Designing a nanobody against a Streptomyces DUF2087 domain-containing protein

Target, a DUF2087 domain-containing protein from Streptomyces: MNAGTHRSVRINHLLTEMRDAPVTTWTTGQVQRLYDTLGFGPQRSTARGDLKHLAARGRLIESGPADDRGYRLSQAGGR

Starting nanobody, numbered sequentially along the chain: EVQVVESGGGLVQPGGSLRLSCAASGFTFSNSRFRMGWYRQAPGNQHERVAIIYSTGLTLYPDSVKGRFTISRDNAKNTGYLQMNSLKSEDTAVYYCATREYDPYYPTPQYWGQGTQVTVSS

Predicted structure:
Amino acid sequence: MNAGTHRSVRINHLLTEMRDAPVTTWTTGQVQRLYDTLGFGPQRSTARGDLKHLAARGRLIESGPADDRGYRLSQAGGR
Amino acid sequence: EVQVVESGGGLVQPGGSLRLSCAASGFTFSNSRFRMGWYRQAPGNQHERVAIIYSTGLTLYPDSVKGRFTISRDNAKNTGYLQMNSLKSEDTAVYYCATREYDPYYPTPQYWGQGTQVTVSS
């Protein structure tokens, strides 16, 4: 039970993968599959929560219609 | 002591095909949470990611190679592959295999091979 303690590790892996990925825009479903792959659990709500959290902080840019949202690294929050 | 070693590079004419191999040791694709990818670097350019595969089979490609390159793996041989079809002169580069095994509690490094040359020329 380390969800709160390990959120920073999970988000770091997500941002590392988004920075290193050959694609610019990620869907919630792609992040959900990534998290399941990395052992952070299969729940879509985990992926959606992190993406909304990061978008609210300006680290990601949310785009697209409500049923097909995409997320990409903000240029100001990039490395 | 995770290691990856590339092979399969060579000289090919435009429109031709090559298959690159990435032999892994120090971990197993079948038992690990991993990302494996192919990257390339041409002289005078920055490196470019050309394919990624995750342990669940999720794959990602940039538009520059989508539809022409296919990343895959053979767990019995502990080897990843990059099938490159319809090759163009702009695909000429040193190709690198790289892998990362993920841990849910700790950051992990990426391990790189030494590279294999692909040359697409008449």

All structures and effects on binding described here were computational predictions, not measurements.

1. When threonine 56 to glutamine, leucine 58 to glutamine and proline 107 to asparagine were modeled in the binder, the complex was destabilized relative to the starting design. In CDR2, Thr56 had hydrogen-bonded to target Thr37 and Leu58 had rested against target Arg33, while Pro107 in CDR3 had no steady partner. The candidate could not be placed reliably, so the starting design remained the current lead.

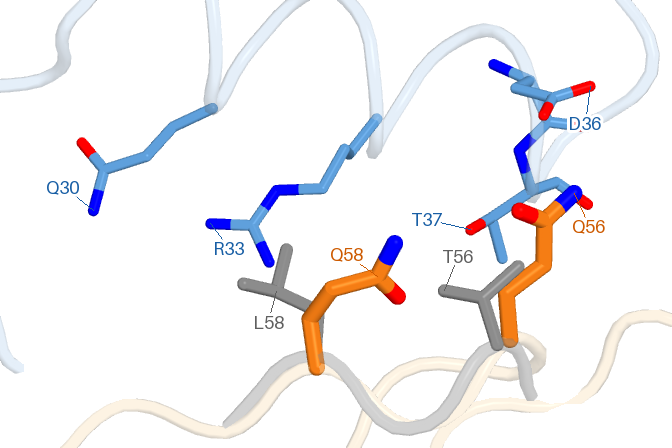
Threonine 56 and leucine 58 to glutamine, overlaid on the earlier pose, with old side chains gray, new ones orange and target residues, including Arg33 and Thr37, blue. In every panel, a dashed line is a polar contact in that particular model; the description keeps to bonds found in a majority of the models.

2. Carrying arginine 35 to asparagine, leucine 58 to lysine and tyrosine 105 to alanine, the modeled complex appeared less stable than the current lead. Arg35 in CDR1 had formed salt bridges with target Glu17 and Asp20, whereas Tyr105 had only grazed the target. No dependable pose emerged, but losing that charge and putting lysine near target Arg33 were both plausible costs.

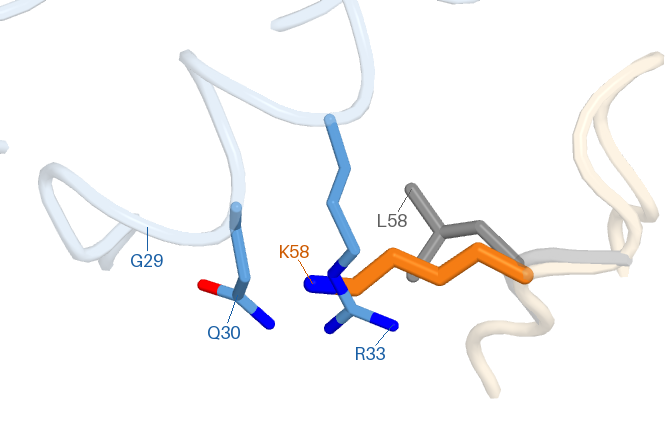
Leucine 58 to lysine, overlaid on the earlier pose near target Gln30 and Arg33.

3. The candidate with arginine 35 to asparagine, leucine 58 to histidine and tyrosine 102 to arginine was predicted to bind worse. Its placement was uncertain. Tyr102 in CDR3 had hydrogen-bonded to target Glu17 and leaned on Leu38, so replacing it alongside binder Arg35 may have left that glutamate short of partners.

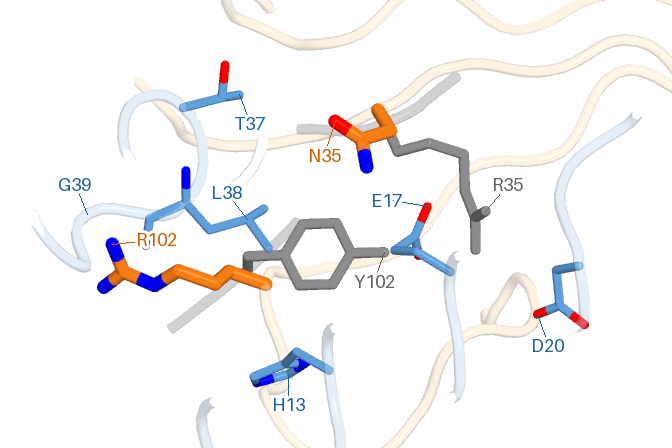
Tyrosine 102 to arginine and arginine 35 to asparagine, overlaid near target Glu17, Asp20 and Leu38.

4. For phenylalanine 34 to arginine, tyrosine 54 to aspartate and arginine 100 to serine, the computed outcome was a loss. The binder's Tyr54 had hydrogen-bonded to target Glu17 and covered Leu34 and Thr37. Aspartate could repel that glutamate, although there was no trustworthy pose to confirm this.

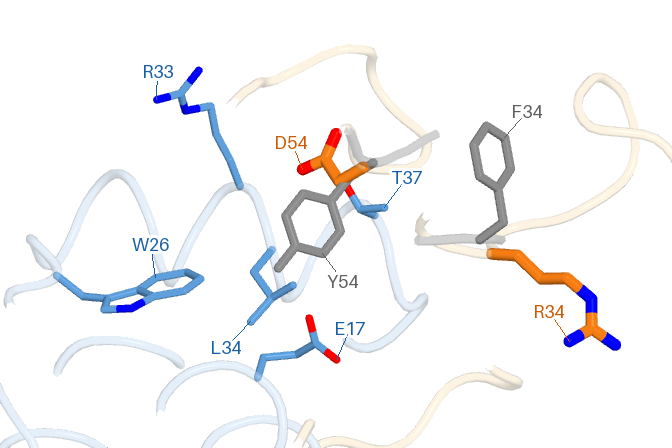
Tyrosine 54 to aspartate and phenylalanine 34 to arginine, overlaid near target Glu17, Leu34 and Thr37.

5. With leucine 58 to glutamate alone, the binder was expected to associate less readily. Pairing with target Arg33 might have seemed attractive, yet no settled pose resulted. The position probably needed nonpolar contact with the arginine's carbon chain more than an opposite charge.

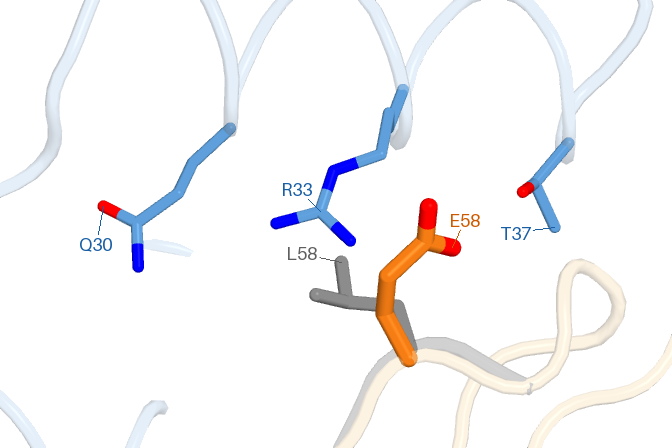
Leucine 58 to glutamate, overlaid near target Gln30, Arg33 and Thr37.

6. Leucine 58 to phenylalanine, tyrosine 102 to phenylalanine and tyrosine 106 to arginine made a far stronger predicted binder. Phe58 reached beyond target Arg33 to Gln30 and Leu34. Phe102, lacking the hydroxyl, gave up the hydrogen bond to target Glu17 and settled against His13, Leu38 and Phe40, a largely nonpolar patch. Binder position 106 had no steady contact before or after. No swap could be credited individually, and all three were carried forward.

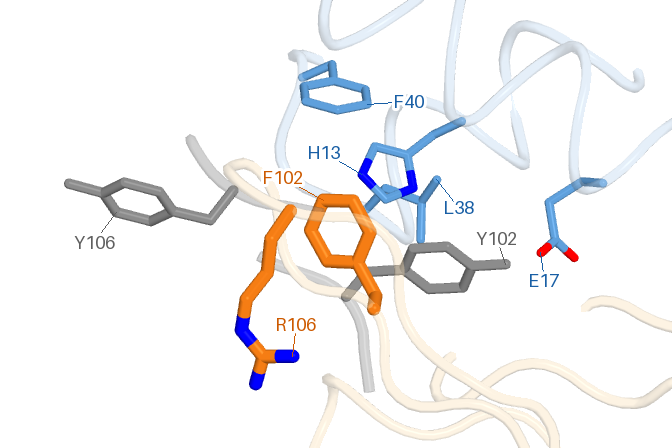
Tyrosine 102 to phenylalanine and tyrosine 106 to arginine, with target His13, Glu17, Leu38 and Phe40.

7. When arginine 35 to tyrosine, isoleucine 52 to tyrosine and tyrosine 54 to isoleucine were modeled, the complex was greatly destabilized. Tyr35 touched target Asp20 without the former salt bridges, and Ile54 touched target Glu17 without the hydrogen bond. The binder shifted, and Tyr52's added contact with target Ala21 apparently could not compensate.

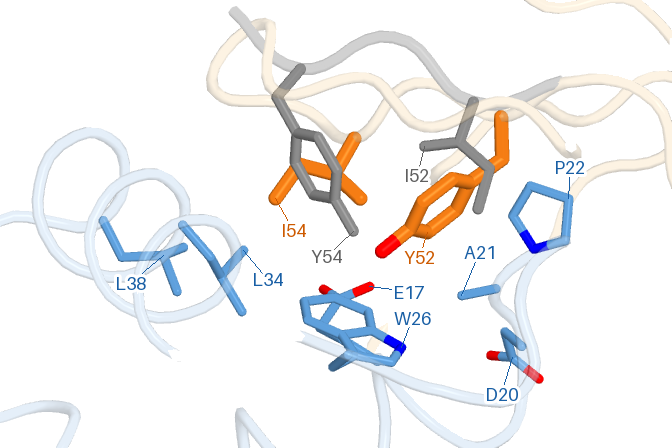
Isoleucine 52 to tyrosine and tyrosine 54 to isoleucine, with target Glu17, Ala21 and Pro22.

8. Carrying arginine 35 to leucine, serine 55 to tyrosine and phenylalanine 58 to isoleucine, the modeled complex appeared far less stable. Its geometry was unresolved. Leucine could not supply Arg35's charge, and tyrosine may have crowded a spot where Ser55 had just brushed target Thr37.

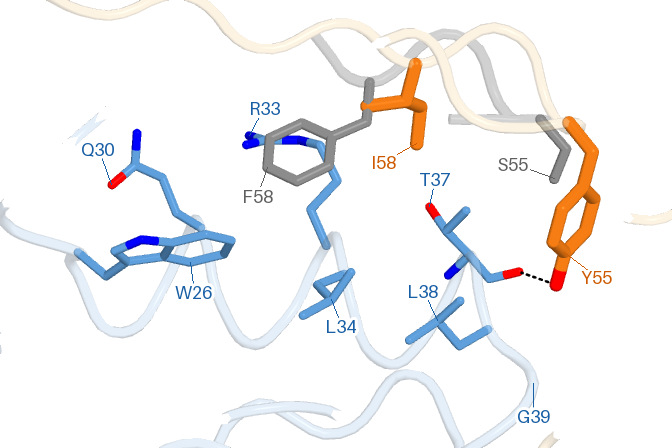
Phenylalanine 58 to isoleucine and serine 55 to tyrosine, with target Arg33, Leu34 and Thr37.

9. The candidate with serine 55 to glutamine, phenylalanine 58 to tyrosine and leucine 60 to alanine was predicted to bind much worse. The binder's Leu60 had nestled against target Pro22, Val23 and Trp26. Alanine was perhaps too short for that hydrophobic patch, but no reliable pose showed the cause.

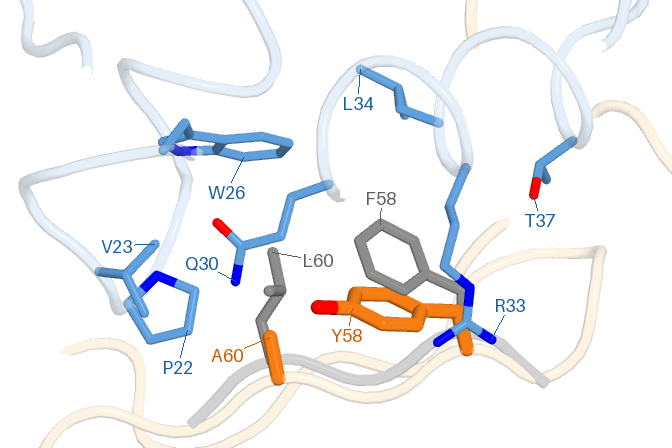
Phenylalanine 58 to tyrosine and leucine 60 to alanine, overlaid near target Pro22, Trp26 and Arg33.

10. For isoleucine 52 to arginine, threonine 56 to aspartate and phenylalanine 58 to isoleucine, the computed outcome was a large loss. No convincing arrangement was found. In the earlier pose, Arg52 would have brought charge against the target's nonpolar Pro22, and Asp56 might have repelled target Asp36.

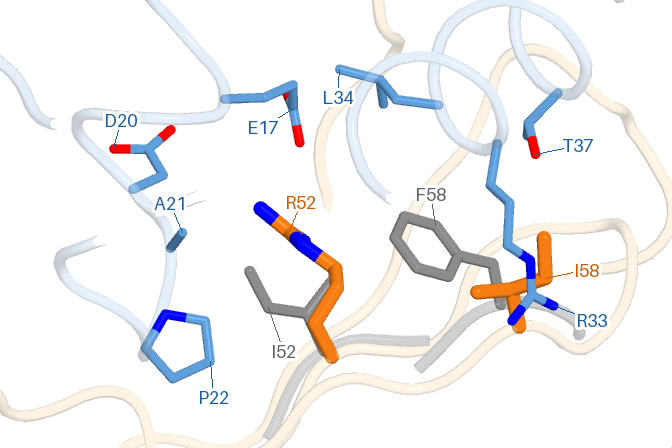
Phenylalanine 58 to isoleucine and isoleucine 52 to arginine, overlaid near target Pro22, Arg33 and Leu34.

11. With phenylalanine 58 to aspartate, tyrosine 61 to proline and phenylalanine 102 to methionine, the binder was expected to associate less readily. Asp58 and Pro61 only skimmed the target, while Met102 kept target Leu38 but traded His13 and Phe40 for Glu17. The binder moved, drawing its Arg49 and Ile52 off target Pro22, and a new hydrogen bond from binder Tyr39 to target Asp20 seemed insufficient to offset this.

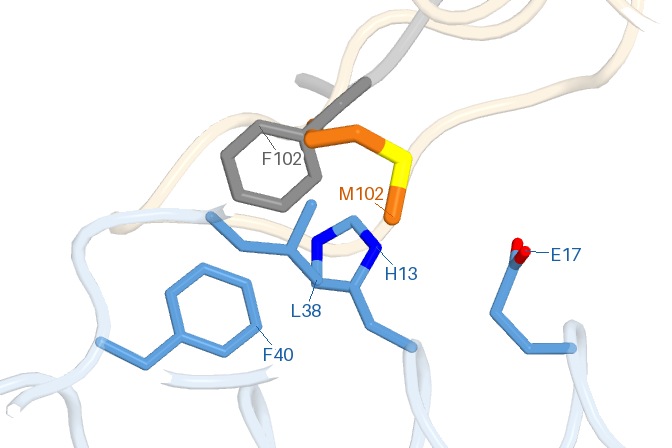
Phenylalanine 102 to methionine, with target His13, Glu17, Leu38 and Phe40.

12. Phenylalanine 58 to tyrosine alone gave what was probably a weaker predicted binder. The ring kept target Arg33 but lost Gln30 and Leu34, suggesting that the added hydroxyl fitted poorly against this helix.

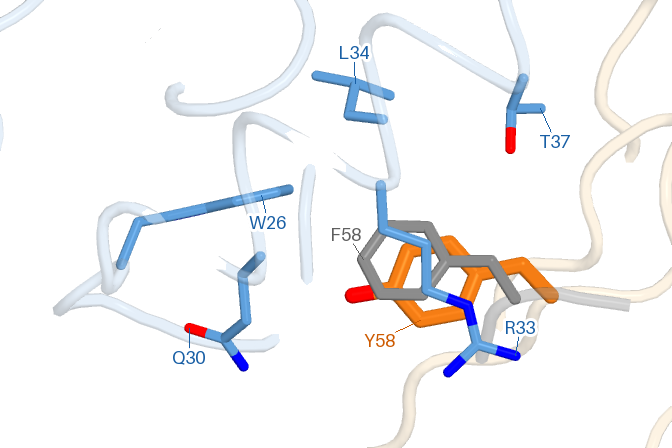
Phenylalanine 58 to tyrosine, with target Gln30, Arg33 and Leu34.

13. When arginine 35 to tyrosine, phenylalanine 58 to serine and leucine 60 to proline were modeled, the complex was severely destabilized. The candidate found no well-defined position. It had shed both salt-bridging charge and hydrophobic bulk, and proline may also have distorted the backbone.

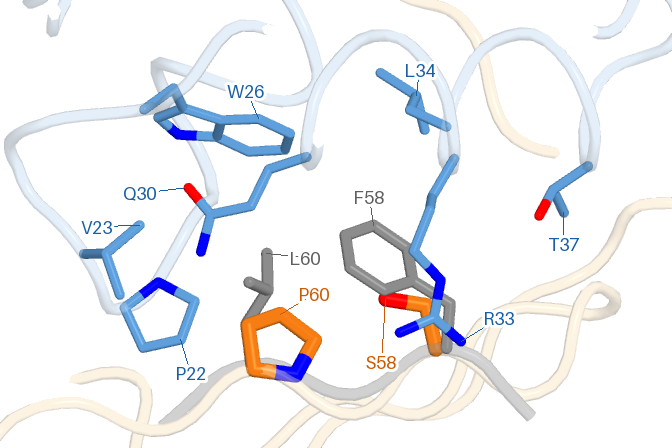
Leucine 60 to proline and phenylalanine 58 to serine, overlaid near target Pro22, Trp26 and Arg33.

14. Carrying only leucine 60 to phenylalanine, the modeled complex was probably less stable. The ring kept target Trp26 but exchanged Pro22 and Val23 for Thr24 and Gln30. As the binder shifted, its framework Arg49 lost a hydrogen bond to the backbone of target Arg19 and its packing against Asp20 and Pro22. The ring may simply have been too large.

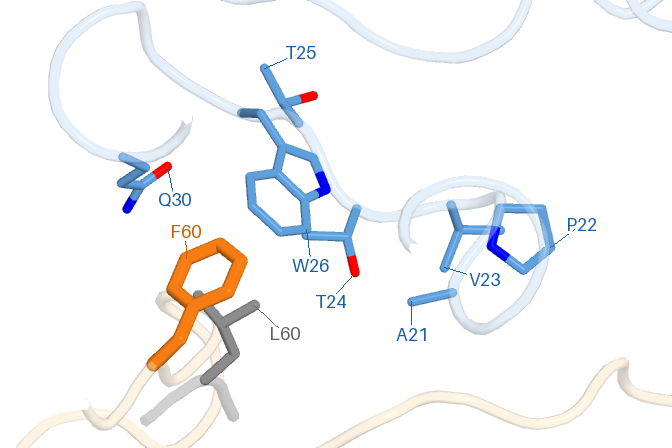
Leucine 60 to phenylalanine, with target Pro22, Val23, Thr24, Trp26 and Gln30.

15. The arginine 100 to tyrosine candidate was predicted to bind far worse. In the current lead, this CDR3 arginine lay against target Thr16 and formed a salt bridge with Asp20. Tyrosine hydrogen-bonded to target Glu17 instead, the pose moved, and binder Arg35 also lost its bridge to Asp20. Positive charge here seemed to help align the binder on the acidic helix.

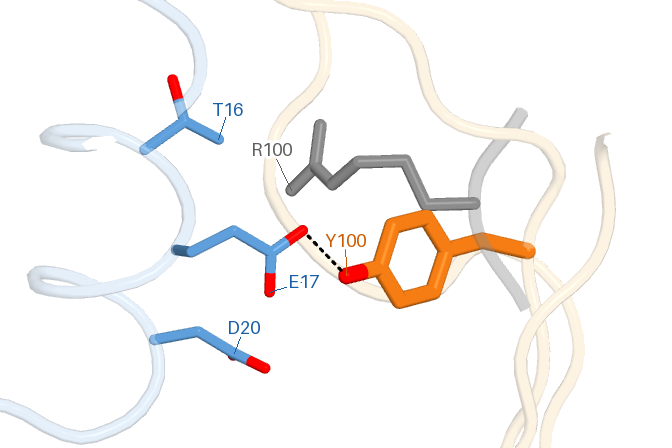
Arginine 100 to tyrosine, with target Thr16, Glu17 and Asp20.

16. With phenylalanine 58 to leucine, the binder was expected to associate more readily. The restored leucine touched target Gln30 and Arg33, binder Thr56 gained contact with target Asp36, and binder Phe102 exchanged target His13 for Thr37. These small changes did not clearly explain the gain. The swap was kept, and it implied that the advance in candidate 6 came from position 102, position 106 or both.

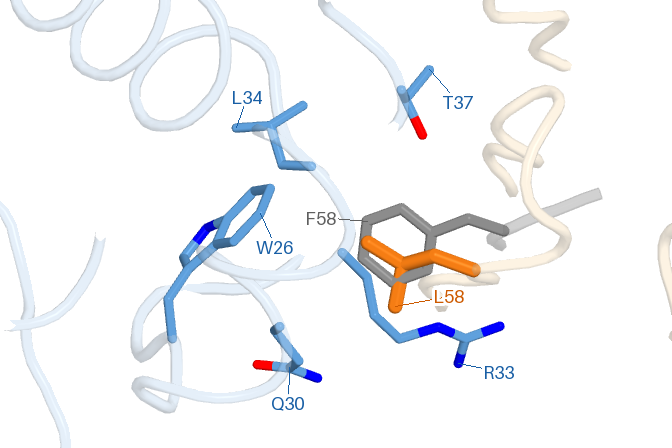
Phenylalanine 58 to leucine, with target Gln30, Arg33 and Leu34.

17. Asparagine 31 to serine, phenylalanine 34 to tyrosine and threonine 56 to arginine made a stronger predicted binder. Arg56 lost threonine's hydrogen bond to target Thr37 but stayed against it and formed a salt bridge with Asp36. In CDR1, position 31 still had no steady partner and position 34 still only grazed target Thr37. The bridge was the likeliest explanation, though it was not tested alone, and all three swaps were carried forward.

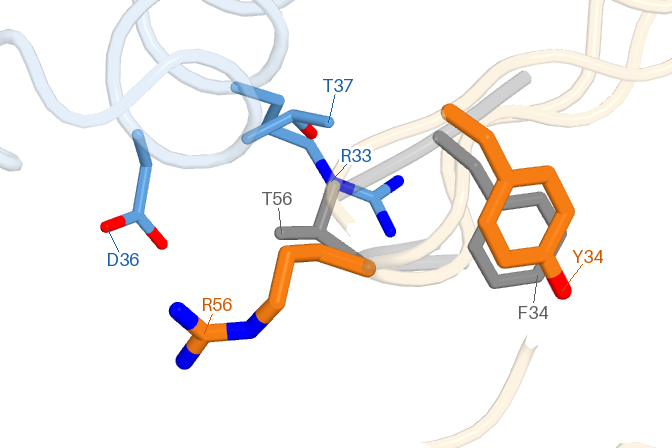
Threonine 56 to arginine and phenylalanine 34 to tyrosine, with target Arg33, Asp36 and Thr37.

18. When arginine 33 to asparagine, leucine 60 to tryptophan and proline 104 to valine were modeled, the complex was greatly destabilized. The binder's Arg33 had hydrogen-bonded to the backbone of target Thr37 and lain along Leu38 and Gly39, while its Pro104 had met target Phe40. Disturbing these contacts or overfilling position 60 could have been responsible, but the pose was too uncertain to tell.

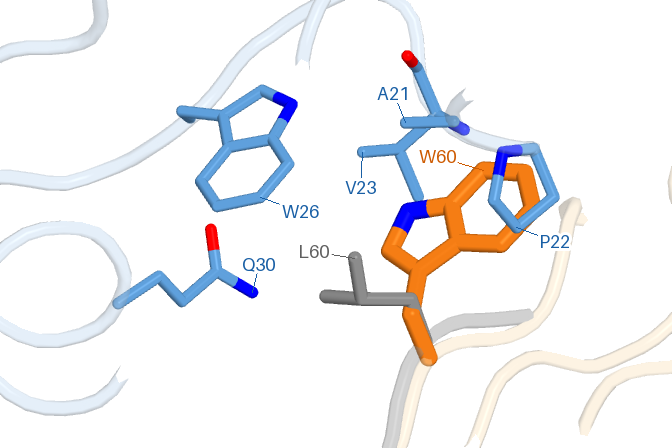
Leucine 60 to tryptophan, overlaid near target Pro22, Val23 and Trp26.

19. Carrying tyrosine 34 to phenylalanine, arginine 56 to asparagine and phenylalanine 102 to leucine, the modeled complex appeared far less stable. Asn56 hydrogen-bonded to target Thr37 and the backbone of target Arg33, but the bridge to Asp36 was gone. Leu102 kept target Leu38 and lost Glu17, and Phe34 made no steady contact. The new hydrogen bonds apparently could not replace the lost charge and aromatic surface.

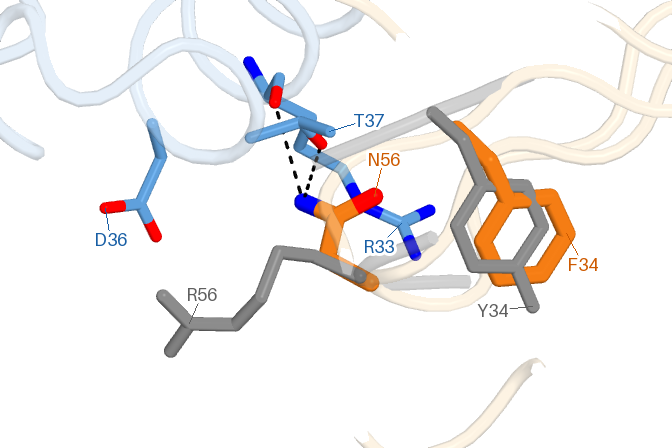
Arginine 56 to asparagine and tyrosine 34 to phenylalanine, with target Arg33, Asp36 and Thr37.

The best design overall was candidate 17: EVQVVESGGGLVQPGGSLRLSCAASGFTFSSSRYRMGWYRQAPGNQHERVAIIYSRGLTLYPDSVKGRFTISRDNAKNTGYLQMNSLKSEDTAVYYCATREFDPYRPTPQYWGQGTQVTVSS

It differed from the start by Ser31, Tyr34, Arg56, Phe102 and Arg106, and was predicted to bind far better, with a confidently modeled interface.

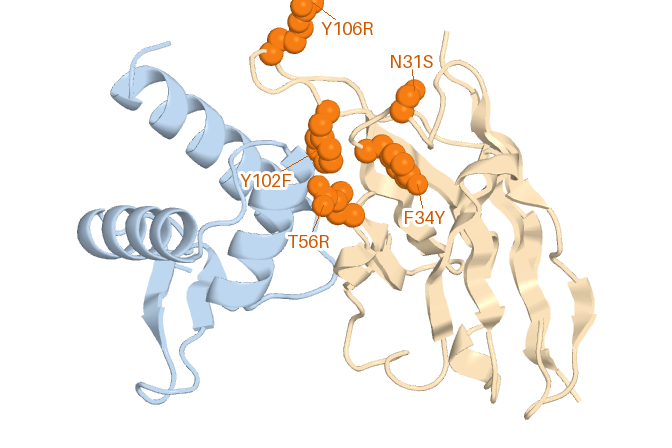
The whole final complex, with the target pale blue, the binder pale orange and side chains that differ from the start as orange spheres.

The predictions favored positive charge facing the target's acidic residues: binder Arg35 and Arg100 opposite Glu17 and Asp20, and binder Arg56 opposite Asp36. Of these, only Arg100 was tested alone. The binder's Arg33 and Arg49 held the target backbone, and its Tyr54 combined ring packing with a hydrogen bond to target Glu17.

Elsewhere, the predictions favored nonpolar side chains of fitting size: Ile52 and Leu60 around target Pro22, Leu58 along target Gln30, Arg33 and Leu34, Phe102 against target Leu38, and Pro104 against target Phe40. They argued against removing the salt-bridging arginines or putting polar or charged residues at binder position 58, where leucine also outdid phenylalanine, and, more tentatively, against shrinking or enlarging Leu60.